# Mutating a nanobody against a phage tail assembly chaperone

The target was a tail assembly chaperone protein from unclassified Caudoviricetes.

Target sequence: MIINGKEITAKPIDFNATIELNDLGGDIYSFGTKPLAALRAYLAYCEGVSAEEAGQEIEAHIIGGGGLSDLSTAFMKACDDSAFFKAMITKAKTAEKKQAKNA

Starting nanobody, numbered sequentially along the chain: QVQLQESGGGLVQSGGSLRLSCAASRNISSFLAMGWYRQAPGNQRELVASIFGSGLPSYVDSVKGRFTISRDIAENTVYLQMNSLNPEDTAVYYCKGLIYAGGYFYEYWGKGTQVTVSS

Here is the predicted structure of the unmutated complex.
Amino acid sequence: MIINGKEITAKPIDFNATIELNDLGGDIYSFGTKPLAALRAYLAYCEGVSAEEAGQEIEAHIIGGGGLSDLSTAFMKACDDSAFFKAMITKAKTAEKKQAKNA
Amino acid sequence: QVQLQESGGGLVQSGGSLRLSCAASRNISSFLAMGWYRQAPGNQRELVASIFGSGLPSYVDSVKGRFTISRDIAENTVYLQMNSLNPEDTAVYYCKGLIYAGGYFYEYWGKGTQVTVSS
């Protein structure tokens, strides 16, 4: 993806990435309500920079006429491809089976 | 537990338009994200557009400027307006929802709707 004229390689989201994203101010468990914080954290994570530096890059990108779709798409693809997310979804299916049995 | 039902697919000429709908059985603002994915024969299912629970949309490069994802919260429905269609857009289109609740991620898929674009 290209943010503020810089080409940035999207990084995969494993369990350790979820901890780093939270430390950068992006909560992967609630990103639906705070998508801009999640996107800033993901950009910072991908570059290995602070959340503040990533935020300044996003602002400059938007002022220069850029949009957030590439960053949002990279984040969503990383979630889709994440072995961690897939494992959590598998555990949810098992829990739903147990709840249906008890109903 | 959540049901997603797509509609609005069909056959359309190149350059034409279609509007896909995805009706959800739950409040769509409660999803982390909802999105449209498509799968052509012999290919993997790929992201087309997404919308966060807040309403923030995103698009892959191949559909930017042609497709619009939107929603109607009162109807619990997400839409994909597809304009300037070309044969490369031919695929089964799927609606997906992602939720985090009770310590788990939940992923729900619709059954899909066929979109066919003729030259």
């Amino acid at each position: 993806m290209i943010i503020n004229g810089k080409e940035i390689t999207a990084k995969p989201i494993d369990f350790n990435a979820t901890i780093e994203l939270n430390d950068l101010g992006g909560d992967i468990y609630s990103f639906g309500t705070k998508p801009l914080a999640a996107l800033r954290a993901y950009l910072a994570y991908c570059e290995g920079v602070s959340a503040e530096e990533a935020g300044q890059e996003i602002e400059a990108h938007i002022i220069g006429g850029g949009g957030l779709s590439d960053l949002s798409t990279a984040f969503m693809k990383a979630c889709d491809d994440s072995a961690f997310f897939k494992a959590m979804i598998t555990k949810a299916k098992t829990a739903e089976k147990k709840q249906a049995k008890n109903a | 537990q959540v049901q997603l039902q797509e509609s609005g697919g069909g056959l359309v000429q190149s350059g034409g338009s279609l509007r896909l709908s995805c009706a959800a059985s739950r409040n769509i603002s409660s999803f982390l994200a909802m999105g449209w994915y498509r799968q052509a024969p012999g290919n993997q299912r790929e992201l087309v557009a997404s919308i966060f629970g807040s309403g923030l949309p995103s698009y892959v490069d191949s559909v930017k400027g042609r497709f619009t994802i939107s929603r109607d919260i009162a109807e619990n429905t997400v839409y994909l307006q597809m304009n300037s269609l070309n044969p490369e857009d031919t695929a089964v289109y799927y609606c997906k929802g992602l939720i985090y609740a009770g310590g788990y991620f939940y992923e729900y898929w619709g059954k899909g709707t066929q979109v066919t674009v003729s030259s």

All structures and binding effects were computed rather than measured, and may be mistaken.

## 1. G53→S and Y100→F

Binder G53, in CDR2, shared a backbone hydrogen bond with target G32, while Y100, in CDR3, rested against target Y29. The variant was a large predicted regression from the starting design. It could not be placed reliably on the target, so no contacts explained the loss, and both mutations were dropped.

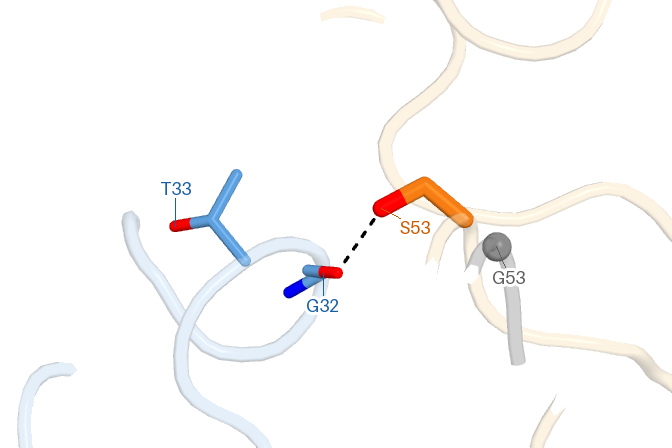
Binder G53→S beside target G32 and T33, with the old residue gray, the new one orange and the target's residues blue. Dashes in these pictures mark polar contacts in a single prediction; the discussion ignores those that don't recur across predictions.

## 2. A33→V and Y100→N

Binder A33, in CDR1, touched target M76, and binder Y100 lay against target Y29. The model said these mutations strengthened the interface, making this the best design so far.

V33 reached target F31 as well as M76, and N100 hydrogen-bonded to the backbone of target Y29. Elsewhere, binder L32 met target G32 and binder L98 met target I89. Fuller hydrophobic packing, the amide's hydrogen bond or both may have helped.

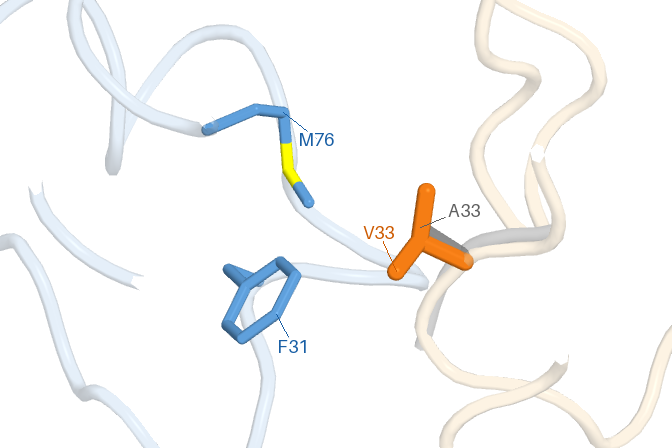
Binder A33→V with target F31 and M76.

## 3. V33→L and N100→Y

Binder V33 contacted target F31 and M76, and N100 bonded to the target's Y29 backbone. With these mutations, the binder was predicted to grip far worse, and neither was kept.

L33 retained the same partners, but tyrosine lost the hydrogen bond and binder F105 left target I28. The missing bond, or crowding by the longer leucine, could account for the decline.

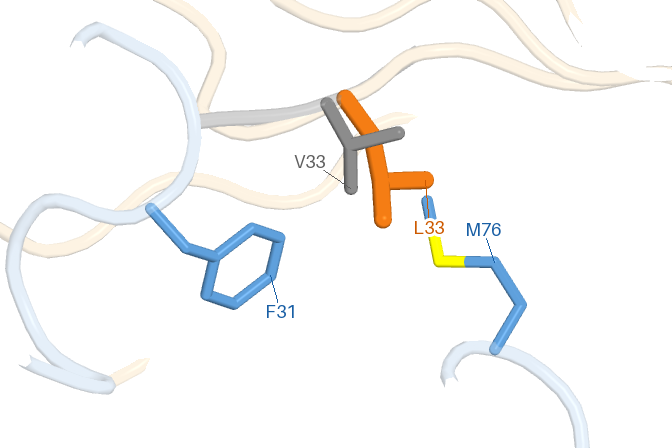
Binder V33→L with target F31 and M76.

## 4. G53→R, L56→Y, L98→N and F105→L

In the binder's CDR2, G53 bonded to target G32 and L56 touched target P35. In CDR3, L98 met target I89, while F105 nestled among target I28, Y29, F85, M88 and I89. The variant was computed to fall far below the best design so far and was discarded. No dependable complex emerged, leaving added bulk in CDR2 and reduced hydrophobic surface in CDR3 as guesses at the cause.

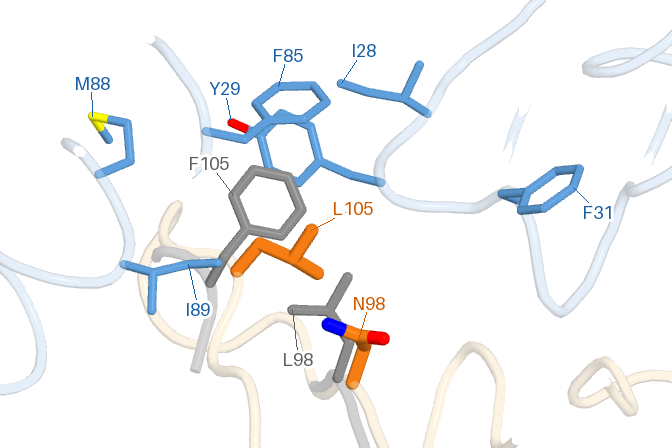
Binder F105→L and L98→N amid target I28, Y29, F31, F85, M88 and I89.

## 5. F52→D, L56→F, S58→T and Y106→H

Binder F52, in CDR2, sat against target F31, P35, F75 and M76. L56 touched target P35, S58 touched target S69, and CDR3's Y106 had no consistent partner. According to the model, the mutations greatly weakened the interface, so they were dropped.

The binding geometry was uncertain. Burying aspartate's charge among nonpolar residues would probably be costly, although that mutation was not tested alone.

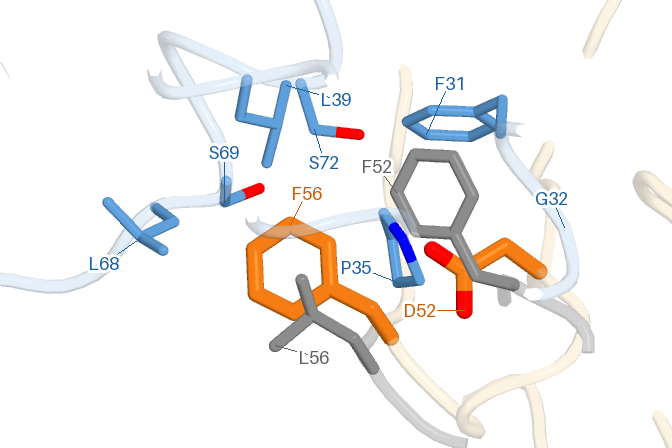
Binder F52→D and L56→F near target F31, G32, P35, L39, L68, S69 and S72.

## 6. S54→K, Y104→G, E107→M and Y108→E

Binder S54, in CDR2, shared a backbone hydrogen bond with target G32 and touched P35. In CDR3, E107 leaned on target I89, while binder Y104 and Y108 lacked lasting contacts. The predicted grip was far worse, and the variant was set aside. Without a trustworthy structure, the loss could not be traced to any one mutation.

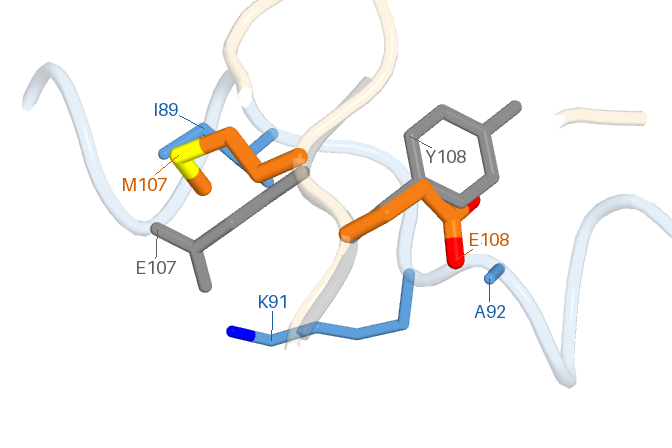
Binder E107→M and Y108→E, overlaid on the earlier design's pose, near target I89, K91 and A92.

## 7. S54→D and K96→L

Binder S54 contacted target G32 and P35, and K96, in CDR3, formed a salt bridge with target D80. The pair produced a large predicted regression and was not retained.

D54 preserved serine's contacts and binder S58 gained target T73, but L96 had no stable partner. Leucine cannot balance a carboxylate, so the lost salt bridge was a plausible cause, though the new aspartate may also have contributed.

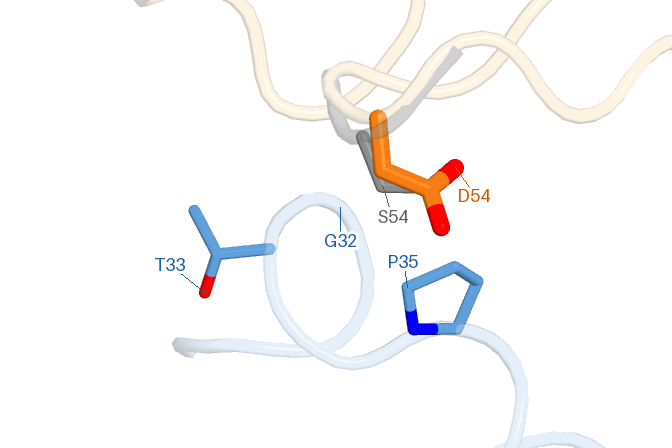
Binder S54→D beside target G32, T33 and P35.

## 8. L56→Q and F105→K

Binder L56 touched target P35, and F105 occupied the patch formed by target I28, Y29, F85, M88 and I89. The model indicated a much weaker interface, and the best design so far stood. The variant found no convincing placement, perhaps because polar and charged groups suited these largely nonpolar surfaces poorly.

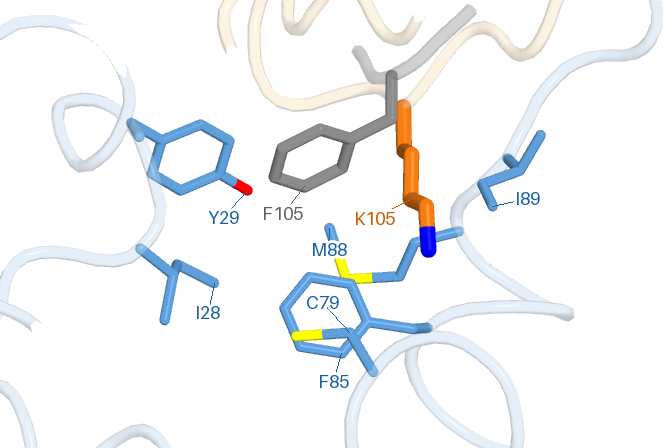
Binder F105→K, overlaid on the earlier design's pose, with target I28, Y29, C79, F85, M88 and I89.

## 9. L32→Q and G103→T

Binder L32, in CDR1, lay against target F31 and G32, while G103, in CDR3, only grazed target Y29. With these mutations, the binder was expected to grip better, and both joined V33 and N100 in the best design so far.

Q32 kept leucine's contacts and hydrogen-bonded to the backbone of target F31 and G32. The backbone of T103 bonded to target Y29. Further along, binder Y104 took over packing against target M88 from F105, and the backbones of binder F105 and E107 paired with those of target M88 and T90, respectively. These bonds probably seated the loops more firmly, though neither mutation was tested separately.

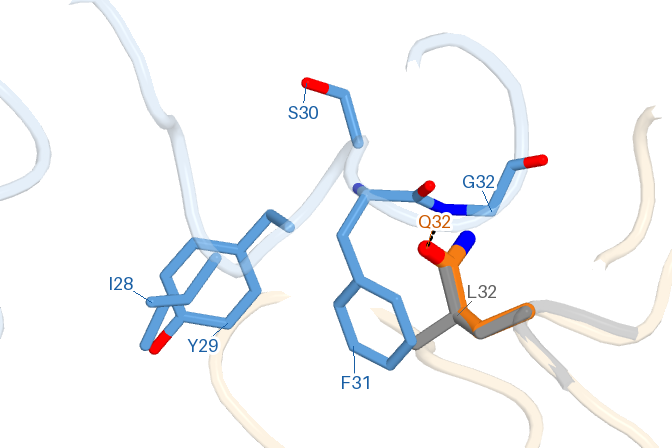
Binder L32→Q alongside target I28, Y29, S30, F31 and G32.

## 10. V33→A and Y104→F

Binder V33 touched target F31 and M76, and Y104 touched target M88. The prediction was a steep regression from the best design so far, which stayed unchanged.

A33 lost target F31, while F104 kept target M88. Binder F105 also lost target I89, although S58 gained target S72. Thinner hydrophobic packing in this particular setting was a possible explanation.

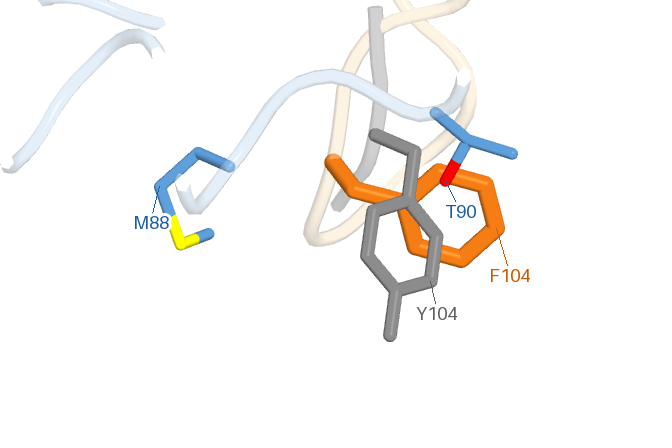
Binder Y104→F with target M88 and T90.

## 11. N100→R and F105→V

Binder N100 bonded to the target's Y29 backbone. F105 now contacted target I28, Y29, F31, F85 and I89, with backbone bonds to M88 and T90. The model said the mutations sharply weakened the interface, and both were dropped.

R100 kept the hydrogen bond, but V105 reached only target Y29. Binder Q32 and T103 lost their bonds to target F31 and Y29, respectively, and Y104 left target M88. Valine was probably too short to span the patch.

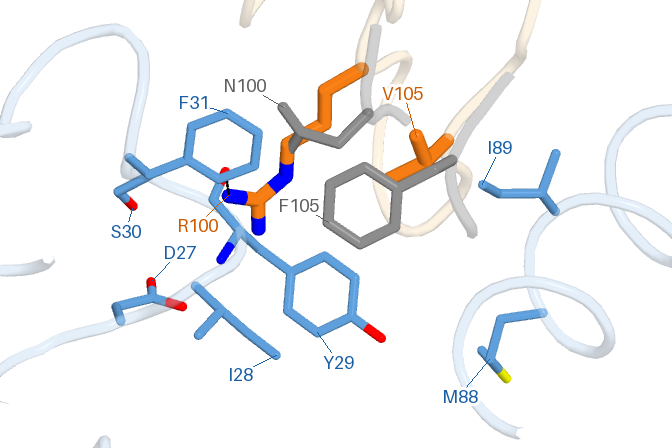
Binder F105→V and N100→R with target D27, I28, Y29, S30, F31, M88 and I89.

## 12. F52→Y, Y59→K, K96→Y and Y106→L

Binder F52 contacted target F31, G32, P35 and M76, and the backbone of CDR2's Y59 bonded to target S69 and T73. K96 paired with target D80, and Y106 touched target T90. The mutated binder's computed grip was much poorer, so it was discarded.

Y52 added a bond to the target's S72 backbone, K59 kept only the bond to target T73, and L106 still touched target T90. Y96 merely brushed target I89. Among several shifted contacts, the missing D80 salt bridge was again a likely culprit.

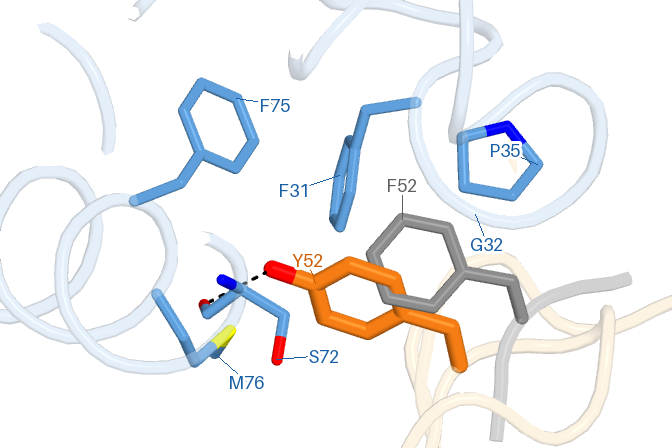
Binder F52→Y among target F31, G32, P35, S72, F75 and M76.

## 13. L56→V and F105→L

Binder L56 met target P35, while F105 bridged the target segments around Y29 and F85. This variant was a large modelled step backward and was not kept.

V56 still reached target P35, but L105 lost target I28, F31 and the backbone bond to M88. Binder Y104 also left target M88. This suggested that position 105 needed a broad ring as well as hydrophobicity.

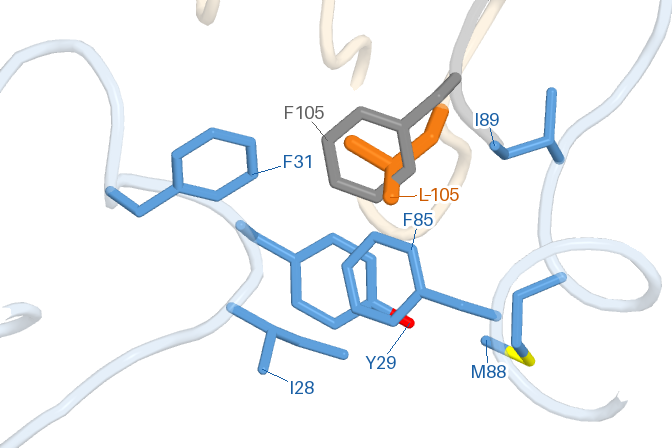
Binder F105→L with target I28, Y29, F31, F85, M88 and I89.

## 14. S54→D and Y106→F

Binder S54 contacted target G32 and P35, and Y106 rested on target T90. In the model, the mutations weakened the interface, and neither was carried forward.

D54 again kept serine's contacts, but F106 disengaged. Binder F105 lost target I28, E107 lost its bond to target T90, and Y108 lost target A92. A looser CDR3, or the cost of a charge beside target P35, may have been responsible.

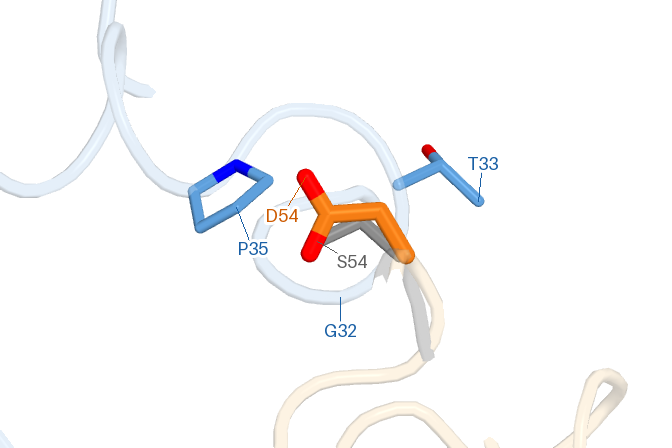
Binder S54→D near target G32, T33 and P35.

## 15. F52→L and F105→L

Binder F52 lay against target F31, G32, P35 and M76, while F105 covered target I28, Y29, F31, F85 and I89. With both rings replaced, the binder was predicted to hold far less well, and the variant was dropped.

L52 lost target M76, and L105's packing shrank to target Y29 and F85. Leucine apparently underfilled both sites.

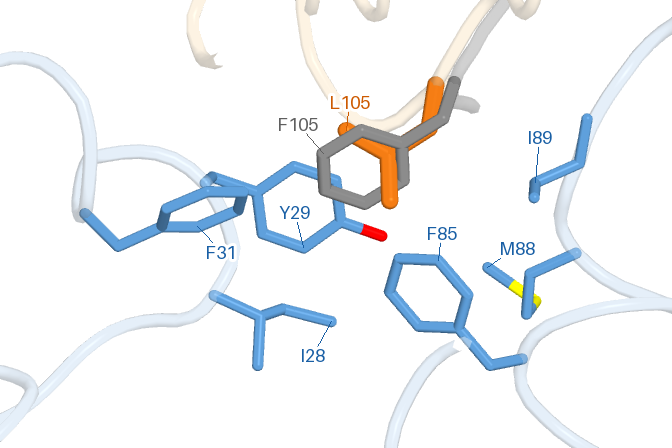
Binder F105→L amid target I28, Y29, F31, F85, M88 and I89.

## 16. S58→T, Y59→L, N100→D and E107→K

Binder S58 touched target S69, Y59 bonded to target S69 and T73, and N100 bonded to target Y29. E107 touched target I89, shared a backbone bond with T90 and formed a salt bridge with K91. The result was a major predicted regression, leaving the best design so far in place.

No reliable arrangement was found. Repulsion between binder K107 and target K91 was one possibility, but there were no contacts to confirm it.

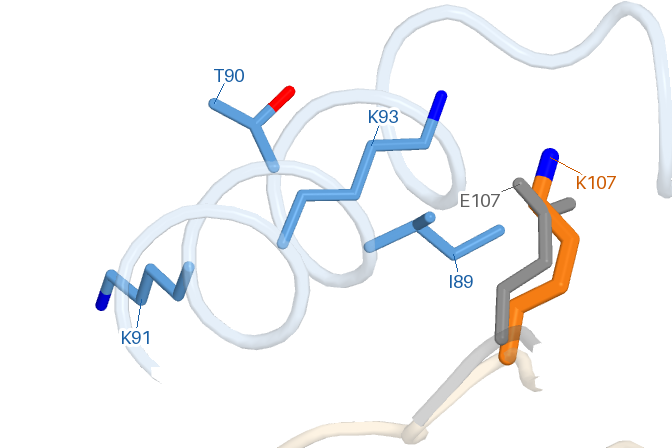
Binder E107→K near target I89, T90, K91 and K93.

## 17. V33→A, F52→W, G53→A and Y104→F

Binder V33 touched target F31 and M76, and F52 met target F31, G32, P35 and M76. G53 bonded to target G32, and Y104 touched target M88. The model said these mutations strengthened the interface, and all were kept.

W52 additionally reached target L39, S72 and F75. A53 kept its backbone bond and pressed against target G32, A33 retained both partners, and F104 spread across target F85, M88, I89 and A92. Binder L56, L98 and F105 lost target P35, I89 and I28, respectively.

V33→A and Y104→F had fared badly in variant 10, so F52→W, G53→A or both reversed that result, perhaps by reseating the binder.

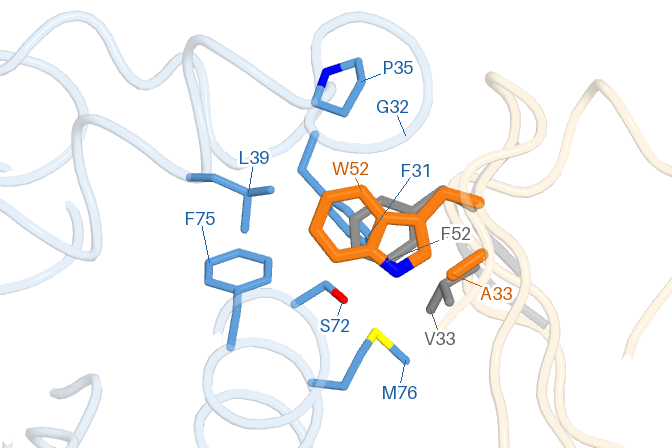
Binder F52→W and V33→A with target F31, G32, P35, L39, S72, F75 and M76.

## What the predictions favored

Variant 17 was the best overall, with a confidently modelled interface and far better predicted binding than the start. It carried L32→Q, F52→W, G53→A, Y100→N, G103→T and Y104→F, with position 33 back at alanine.

Final sequence: QVQLQESGGGLVQSGGSLRLSCAASRNISSFQAMGWYRQAPGNQRELVASIWASGLPSYVDSVKGRFTISRDIAENTVYLQMNSLNPEDTAVYYCKGLINAGTFFYEYWGKGTQVTVSS

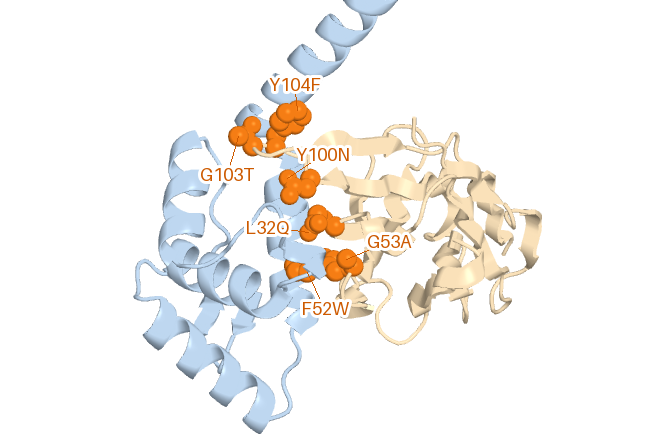
The final complex, with the target pale blue, the binder pale orange and side chains differing from the start as orange spheres.

The predictions favored binder aromatics on the target's hydrophobic surfaces: tryptophan at 52 against target F31, P35, F75 and M76, and phenylalanines at 104 and 105 spanning target Y29 and the helix around F85. Small side chains suited binder positions 33 and 53. Amides at 32 and 100 bonded to the target's backbone, while binder K96 and K64 paired with target D80 and D70.

The predictions disfavored variants that removed the rings at binder 52 or 105, replaced K96, or put a charge at 53 or 54. Because every variant combined mutations, these preferences remained inferences, and the same substitution could fare differently with different neighbors.